# A nanobody against a DUF1987 domain-containing protein, substitution by substitution

The binder covers a surface built from two parts of the target: the N-terminal stretch, which runs through loop and strand, and one face of a nearby helix together with the loop leading into it. The target is a bacterial DUF1987 domain-containing protein, possibly one domain of a longer chain. The binder is a nanobody, a single antibody domain that makes contact mainly through three loops, CDR1 to CDR3. Every structure and every binding effect described here was calculated; none was measured at the bench.

Target sequence: MDNLDITATETTPEIKFDFSNHHFLFGGESYPEHSDEFYRPILESIQQYSQNDSNEPATFVFKLTYFNSSSARVLMKLFELIDEMGENREINVEWHYHEEDDTMEEFGEDFSDDIENANFKLMSYSDD

Starting nanobody sequence: EVQLVESGGGLVQAGGSLRLSCVASGITISNHFMAWYRQPPGNERDWVATIQGSNILYADSVKGRFTVSRDNAKNTLYLQMNSLEPEDTATYYCWDVQHAIWGQGTLVTVSS

The predicted pose of the binder on its target:
């Protein structure tokens, strides 16, 4: 699969998928006007990746600083796909949040609670 | 000033073929992550196909019947639709994922 590289806009996140190295990055803010239509092709790419017979560990990195409710619904679907992959494969999830952002930390904790088959790590950062 | 314009829709009998075009102006769509969607009458938009680099994905309902291609020199995305069925009746839209923009749509009606 060819790598996917979507540059962030004011309302959509940066998306960088390196399929050959099994690394998947989501960064920035997410409040697209058409969340389902923006994310559907991206989710279909992950679904295609999951159907490949690879035993290599995969890493999903989330460096989101904001997301609206429609993006949250997409993240729930994405974490379901990630958890399913983890049934047969090592999956690592990194949830990065600013140390002062209690809301983003709480979202990470909530998503982590629903994951059974992946190594979910919450990782705080600071500005300086 | 930035537009995607779909064309090539029309009335066709079941089993027939159509080729849709999506022409971009004000932006270059070479190498863009692009998609085709369709909206059946009275329903929500459904994903049809995605093209990203050499990677092309299709919804199960259209696999083997529809083909996506592009012509970078004409700044155009295509959807070749073969073996059309009445269930394919919809307004078809192209979507530039990179810029989060839609075209205006082109209506395809498949009669039995």
């Amino acid at each position: 699969m060819d790598n996917l590289d979507i540059t962030a806009t004011e309302t959509t996140p940066e998306i960088k998928f390196d399929f050959s190295n099994h690394h998947f990055l989501f960064g920035g803010e997410s409040y697209p006007e058409h969340s389902d239509e923006f994310y559907r092709p991206i989710l279909e790419s992950i679904q295609q990746y999951s159907q490949n017979d690879s035993n290599e560990p995969a890493t999903f990195v989330f460096k989101l600083t904001y997301f609206n409710s429609s993006s949250a619904r997409v993240l729930m679907k994405l974490f379901e796909l990630i958890d399913e992959m983890g049934e047969n494969r090592e999956i690592n999830v990194e949830w990065h949040y600013h140390e002062e952002d209690d809301t983003m930390e709480e979202f990470g904790e909530d998503f982590s609670d629903d994951i059974e088959n992946a190594n979910f790590k919450l990782m705080s950062y600071s500005d300086d | 000033e930035v537009q995607l314009v779909e064309s090539g829709g029309g009335l066709v009998q079941a089993g027939g073929s159509l080729r849709l075009s999506c022409v971009a102006s004000g932006i270059t769509i070479s190498n863009h992550f692009m998609a085709w969607y369709r909206q059946p009458p009275g329903n929500e938009r459904d994903w049809v196909a995605t093209i990203q680099g050499s990677n092309i994905l299709y919804a199960d309902s259209v696999k083997g019947r529809f083909t996506v291609s592009r012509d970078n020199a004409k700044n155009t995305l295509y959807l070749q639709m073969n073996s059309l069925e009445p269930e394919d009746t919809a307004t078809y839209y192209c979507w530039d994922v990179q810029h989060a923009i839609w075209g205006q749509g082109t209506l395809v009606t498949v009669s039995s």

Residues are numbered sequentially along each chain, so nanobody positions do not follow the usual antibody schemes.

In the starting model, F33 of CDR1 sat against L4, I6, P41 and I42 of the target. In CDR2, Q52 and S54 hydrogen-bonded around the target's D2 and N3, T50 touched P41, and L57 rested on the helix at E44 and Q48. In CDR3, W95 covered E37 and F38, V97 met F38 and P41, and Q98 lay on I6. The framework residues Y37, W47 and W102 added contacts along the helix, at E37, R40 and E44. This design was the first parent.

1. The first mutant carried L57M, in CDR2. Bottom line on L57M: much poorer predicted binding, so the starting design stayed the parent. L57 had rested on the target's E44 and Q48. The model gave no reliable placement for the mutant, so the fate of those contacts is unknown. Methionine is also nonpolar and similar in size, and the contacts do not explain so large a loss.

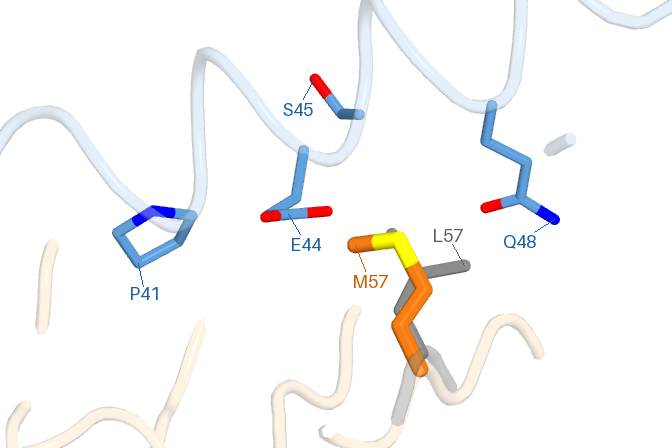
Close-up of L57M with the old side chain in gray, the new one in orange and the target's P41, E44, S45 and Q48 in blue. Throughout, dashed lines are the polar contacts of just the one model drawn; the description keeps to bonds found in a majority of the models.

2. The next mutant carried G53P, also in CDR2. Variant G53P on the binder; predicted affinity decreased sharply relative to the parent, which was kept. G53 had made only marginal contact with the target's D2, and the mutant's binding position could not be modelled with confidence. Proline stiffens the backbone where glycine leaves it free, so the likeliest harm was to the shape of the loop rather than to any contact of G53 itself.

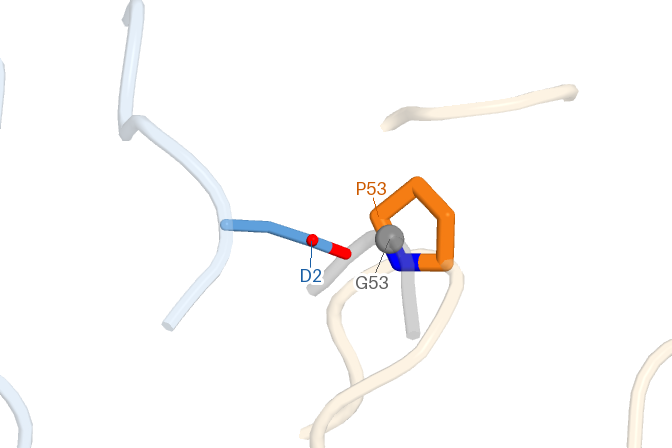
Close-up of G53P beside the target's D2.

3. S54A changed the neighboring CDR2 residue. The substitution was predicted to weaken binding to the target, and the parent was unchanged. S54 had bonded to the target's D2 twice, once through its backbone and once through its side chain. Alanine has no hydroxyl and cannot make the side-chain bond, which probably accounts for at least part of the loss. The mutant's own contacts could not be read, because no dependable pose emerged.

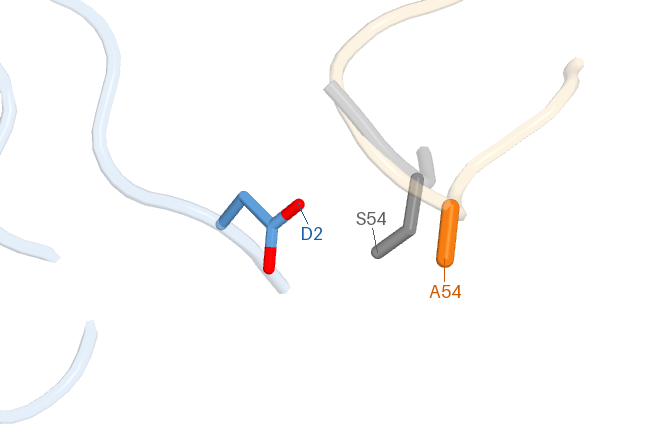
Close-up of S54A beside the target's D2.

4. L57Y returned to the CDR2 position facing the helix. With L57Y engineered into the binder, the target was predicted to find it a much looser partner, and the starting design remained the parent. The leucine had covered the target's E44 and Q48; where the tyrosine would go was left unresolved. Tyrosine is larger and carries a hydroxyl, so it may not have fitted the space leucine filled.

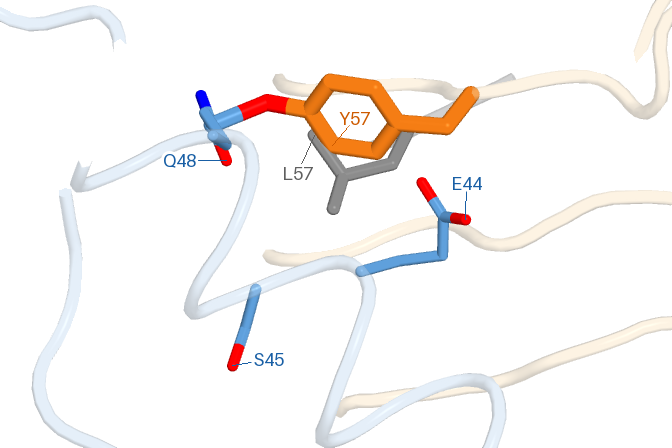
Close-up of L57Y with the target's E44, S45 and Q48.

5. Q52E swapped a CDR2 amide for an acid of nearly the same size. In this model, Q52E appeared to leave the binder far worse at binding the target, and it was not carried forward. The side chain of Q52 had hydrogen-bonded to the backbone of the target's D2 and N3 and had also lain against D2 and L4. No trustworthy pose replaced that arrangement. A likely reason is charge: glutamate would bring a second negative group close to D2.

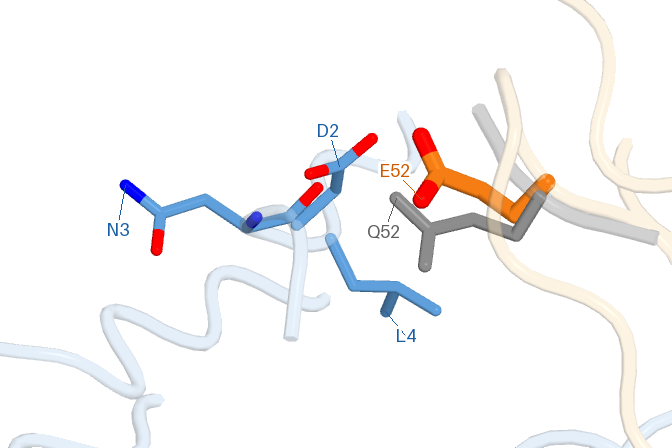
Close-up of Q52E, laid onto the earlier design's pose, with the target's D2, N3 and L4.

6. F33P altered CDR1. Bottom line on F33P: much poorer predicted binding, with the parent retained. F33 had filled a greasy patch formed by the target's L4, I6, P41 and I42. The prediction did not settle on a position for the mutant. Proline is smaller and rigid, and it probably could not cover the patch as the phenylalanine ring had.

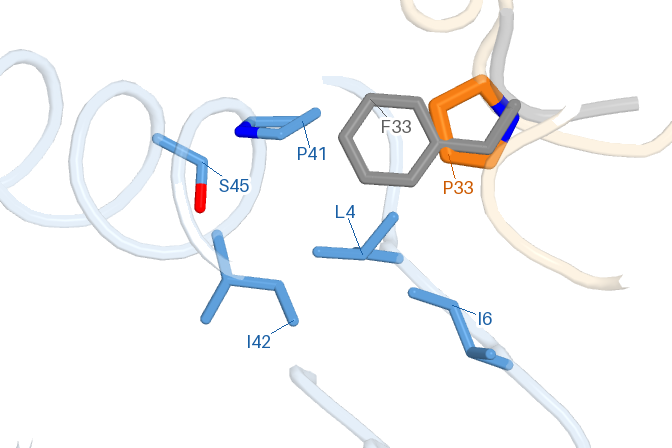
Close-up of F33P with the target's L4, I6, P41, I42 and S45.

7. F33L tested a smaller nonpolar residue at the same CDR1 position. Variant F33L on the binder; predicted affinity decreased relative to the parent, which again stayed in place. Of the four target residues F33 had touched, L33 kept only I6. Elsewhere, Q52 lost its hydrogen bonds to the backbone of D2 and N3 and its packing against D2, while W95 gained contact with H34. Leucine's smaller side chain probably covered too little of the patch.

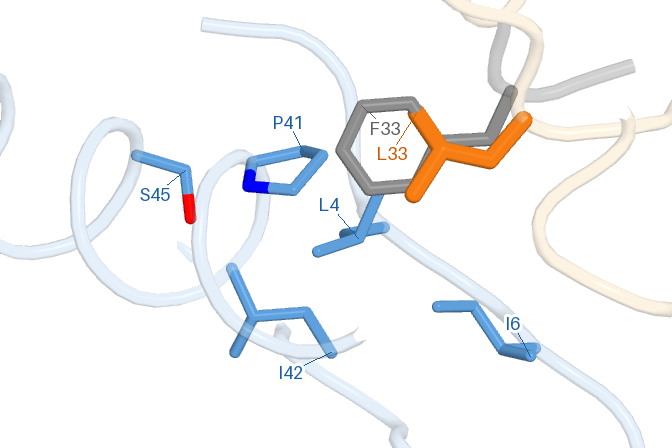
Close-up of F33L with the target's L4, I6, P41, I42 and S45.

8. N55D placed an acid in CDR2. It was predicted to weaken binding to the target strongly, and the parent did not change. N55 had only grazed the target's M1 and D2, and the mutant's contacts could not be established. The added negative charge near D2 is a plausible cause, since like charges repel.

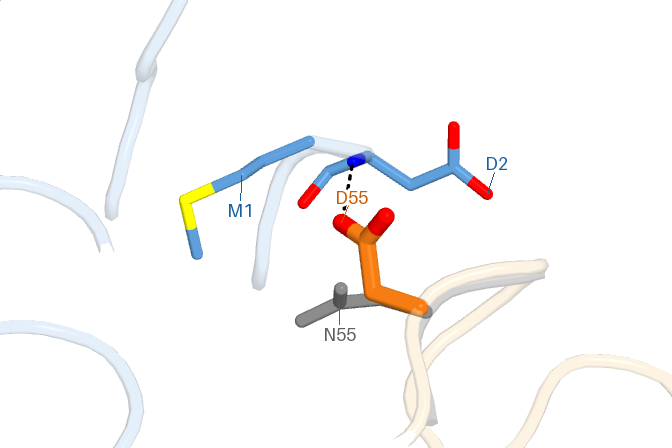
Close-up of N55D with the target's M1 and D2.

9. Q52L replaced the same CDR2 glutamine with a nonpolar side chain. With Q52L in the binder, the target was predicted to find it a much looser partner, and the starting design was kept. Leucine cannot form the hydrogen bonds that Q52 had made to the backbone of the target's D2 and N3, and that is the likeliest reason for the loss. How the mutant would sit remained uncertain.

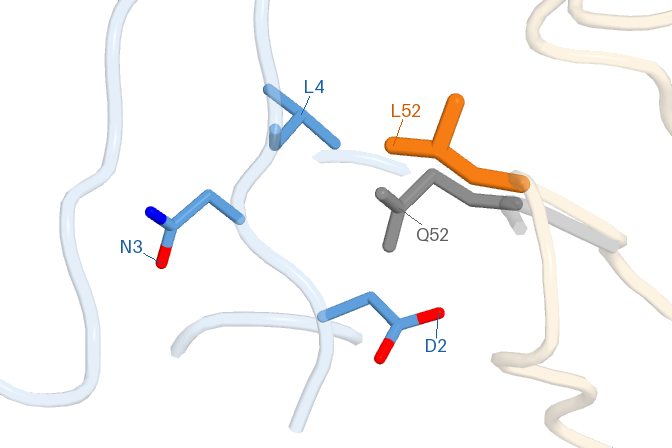
Close-up of Q52L, laid onto the earlier design's pose, with the target's D2, N3 and L4.

10. Q98K put a positive charge in CDR3. In this model, Q98K appeared to leave the binder far worse at binding the target, so the parent stood. Q98 had lain against the target's I6. No firm pose was found for the lysine, but a charged group is probably a poor match for that nonpolar neighbor.

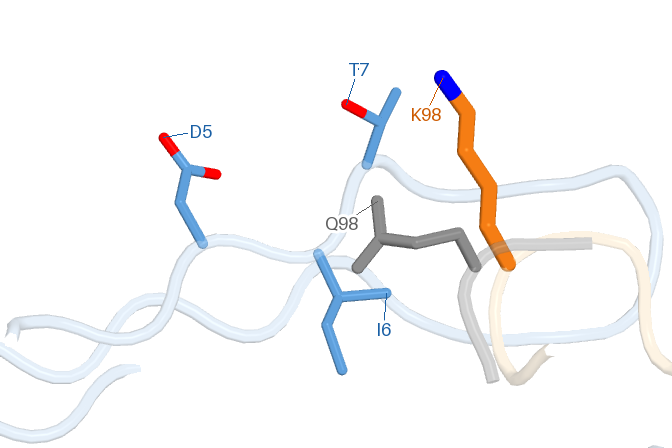
Close-up of Q98K, laid onto the earlier design's pose, with the target's D5, I6 and T7.

11. T50I enlarged a CDR2 side chain. Bottom line on T50I: poorer predicted binding, and the substitution was dropped. T50 had touched the target's P41. Isoleucine is bulkier and lacks the hydroxyl, so a crowded fit is possible, but the mutant's placement was too uncertain to show it.

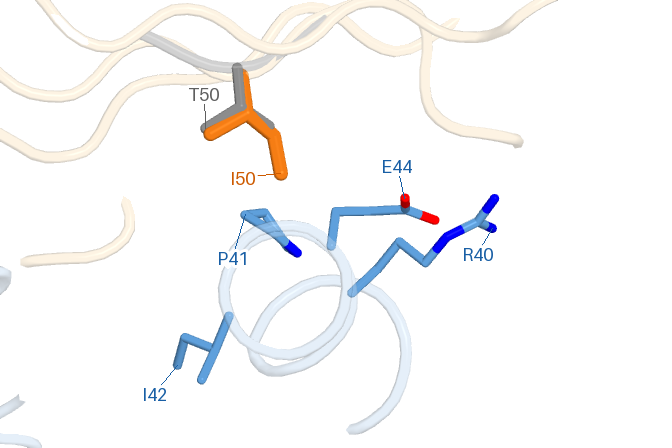
Close-up of T50I, laid onto the earlier design's pose, with the target's R40, P41, I42 and E44.

12. W95R removed an aromatic residue from CDR3. Variant W95R on the binder; predicted affinity decreased sharply relative to the parent, which was retained. The W95 side chain had hydrogen-bonded to the backbone of the target's E37 and had covered E37 and F38. Arginine has no aromatic ring to set against F38, which probably cost more than any attraction to E37 could repay. The model offered no clear new contacts.

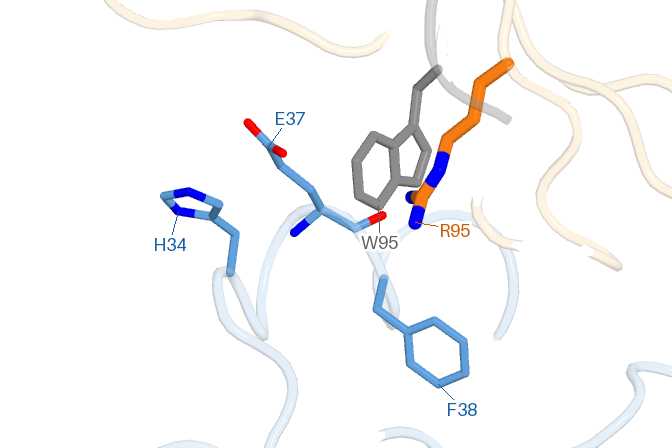
Close-up of W95R with the target's H34, E37 and F38.

13. N55Q lengthened a CDR2 side chain while keeping its amide. It was predicted to weaken binding to the target, and the starting design was still the parent. N55 had made only slight contact with the target's M1 and D2. Glutamine has the same chemistry on a longer chain, so size is the likelier problem, although no dependable pose was available to confirm it.

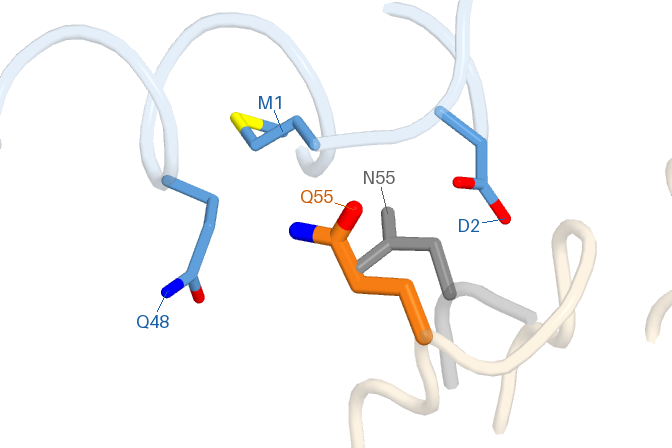
Close-up of N55Q with the target's M1, D2 and Q48.

14. L57F brought an aromatic ring to the CDR2 position over the helix. With L57F engineered into the binder, the target was predicted to find it a much looser partner, and the parent was left as it was. Leucine had rested on the target's E44 and Q48. The ring is nonpolar too, but larger, and may not have fitted there; its position was not resolved.

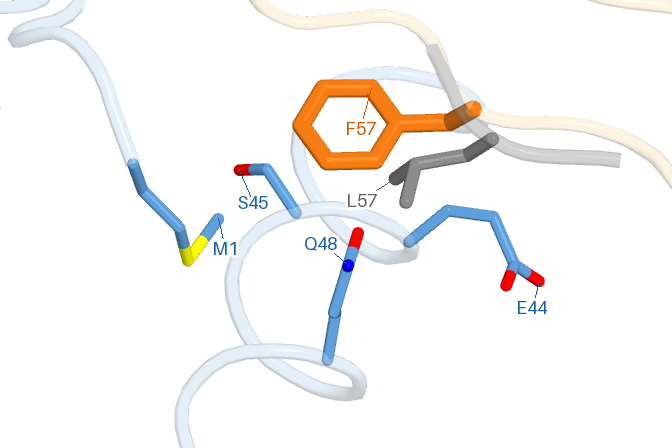
Close-up of L57F with the target's M1, E44, S45 and Q48.

15. A100Q extended a CDR3 side chain. In this model, A100Q appeared to leave the binder better at binding the target, and this mutant became the new parent. A100 had made no lasting contact, whereas Q100 reached the target's T12 and F38. N55 gained packing against D2 and a hydrogen bond to its backbone, while Q52 gave up its own contacts with D2 and W95 lost F38. The longer polar side chain probably helped by engaging a surface that alanine could not reach.

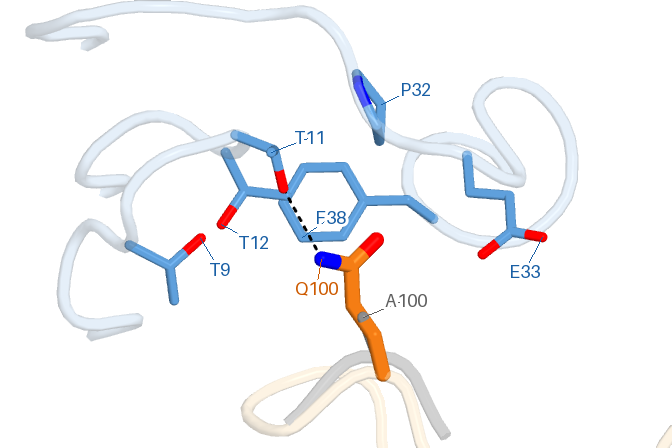
Close-up of A100Q with the target's T9, T11, T12, P32, E33 and F38.

16. I56T was made on the A100Q parent, in CDR2. Bottom line on I56T: poorer predicted binding, so the A100Q design was kept. I56 had no lasting contact with the target, and T56 came only marginally near Q48. The contacts do not explain the loss.

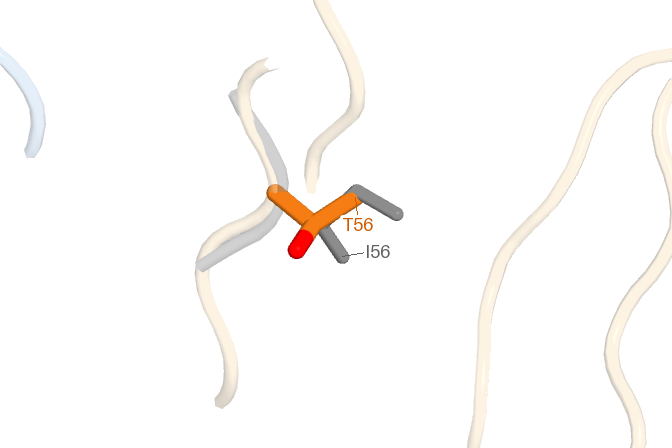
Close-up of I56T, where no target residue is close enough to be drawn.

17. Q98N shortened the CDR3 amide. Variant Q98N on the binder; predicted affinity roughly matched that of the parent, and Q98 was retained. Q98 had lain against the target's I6, while N98 made light contact with D5, I6 and T9. Both side chains are uncharged amides, which may be why the exchange was tolerated.

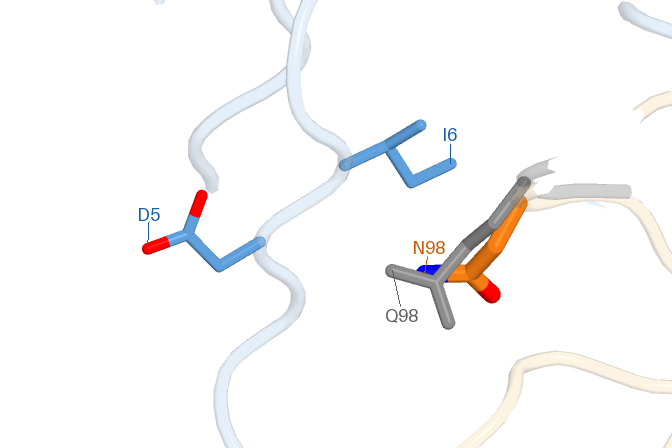
Close-up of Q98N with the target's D5 and I6.

18. Q52N made the corresponding shortening in CDR2. It was predicted to strengthen binding to the target, and the mutant, now carrying A100Q and Q52N, became the parent. Q52 had been hydrogen-bonded to the backbone of the target's N3 and had rested on L4. N52 kept the hydrogen bond and lost the contact with L4. Keeping the amide probably preserved what mattered, but the listed contacts do not show where the gain came from.

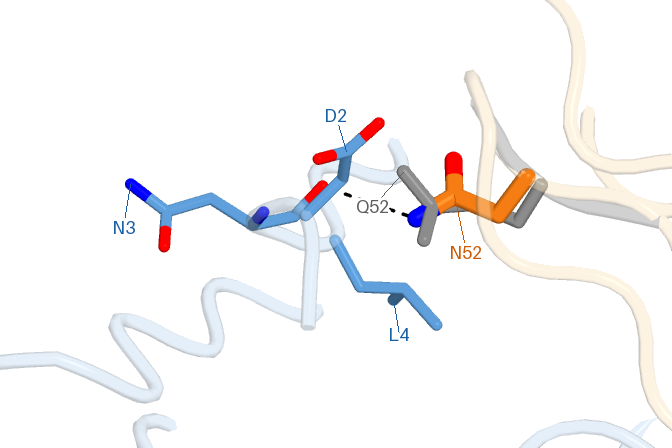
Close-up of Q52N with the target's D2, N3 and L4.

19. F33M placed a flexible nonpolar side chain in CDR1. With F33M engineered into the binder, the target was predicted to find it a tighter partner, and the mutant replaced its parent. M33 held on to the target's L4 and P41 but no longer touched I6 or I42. Away from the substitution, Q100 gained a hydrogen bond to T11. That new bond may have outweighed the lost packing.

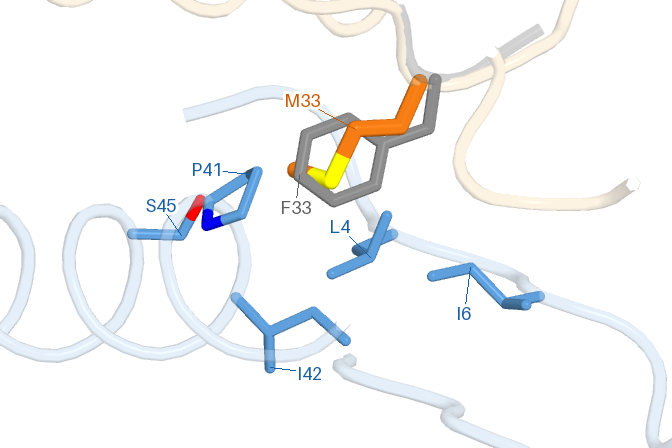
Close-up of F33M with the target's L4, I6, P41, I42 and S45.

The best design was therefore the one carrying A100Q, Q52N and F33M together. It was predicted to bind far better than the starting nanobody, with a confidently modelled interface.

Final nanobody sequence: EVQLVESGGGLVQAGGSLRLSCVASGITISNHMMAWYRQPPGNERDWVATINGSNILYADSVKGRFTVSRDNAKNTLYLQMNSLEPEDTATYYCWDVQHQIWGQGTLVTVSS

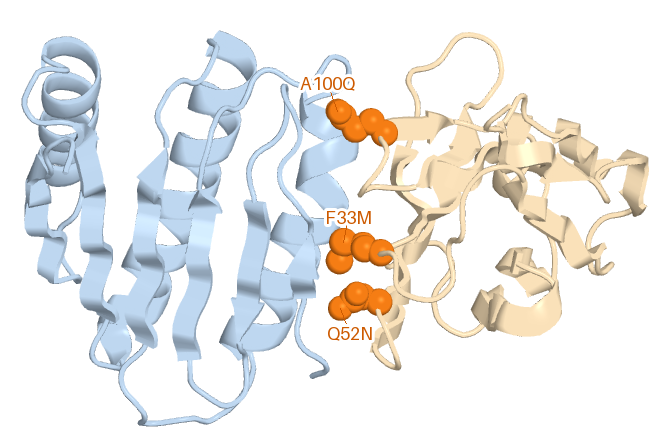
The whole final complex, with the target in pale blue, the binder in pale orange and the side chains that differ from the start shown as orange spheres.

What this target wants from a binder, as far as the predictions go, is a nonpolar center with well-placed polar contacts around it. At binder position 33, they favor a sizeable nonpolar side chain against the target's L4 and P41. Phenylalanine served, methionine did better in the later background, and leucine and proline, both tried in the starting design, did worse. At 95, they favor keeping tryptophan over H34, E37 and F38 rather than putting arginine there.

Around the target's D2 and N3, the predictions favor neutral polar groups. Position 52 wants an amide, with asparagine preferred to glutamine once A100Q was present, and with glutamate and leucine both strongly disfavored. Position 54 wants its serine hydroxyl, and position 55 wants asparagine itself, neither charged nor longer. G53 is best left alone. At 98, an uncharged amide is favored over lysine. At 100, glutamine is favored over alanine, since it can reach T11 and T12.

Position 57, over E44 and Q48, wants leucine: methionine, phenylalanine and tyrosine all fell far short, for reasons the contacts do not settle. Threonine at 50 and isoleucine at 56 are also best kept. The main things to avoid are added negative charge near D2, positive charge beside I6, and proline in the contact loops at 33 or 53. Some doubt remains about transfer between backgrounds, because Q52N and F33M were tested only after earlier substitutions were in place, and their effects in the starting design are unknown.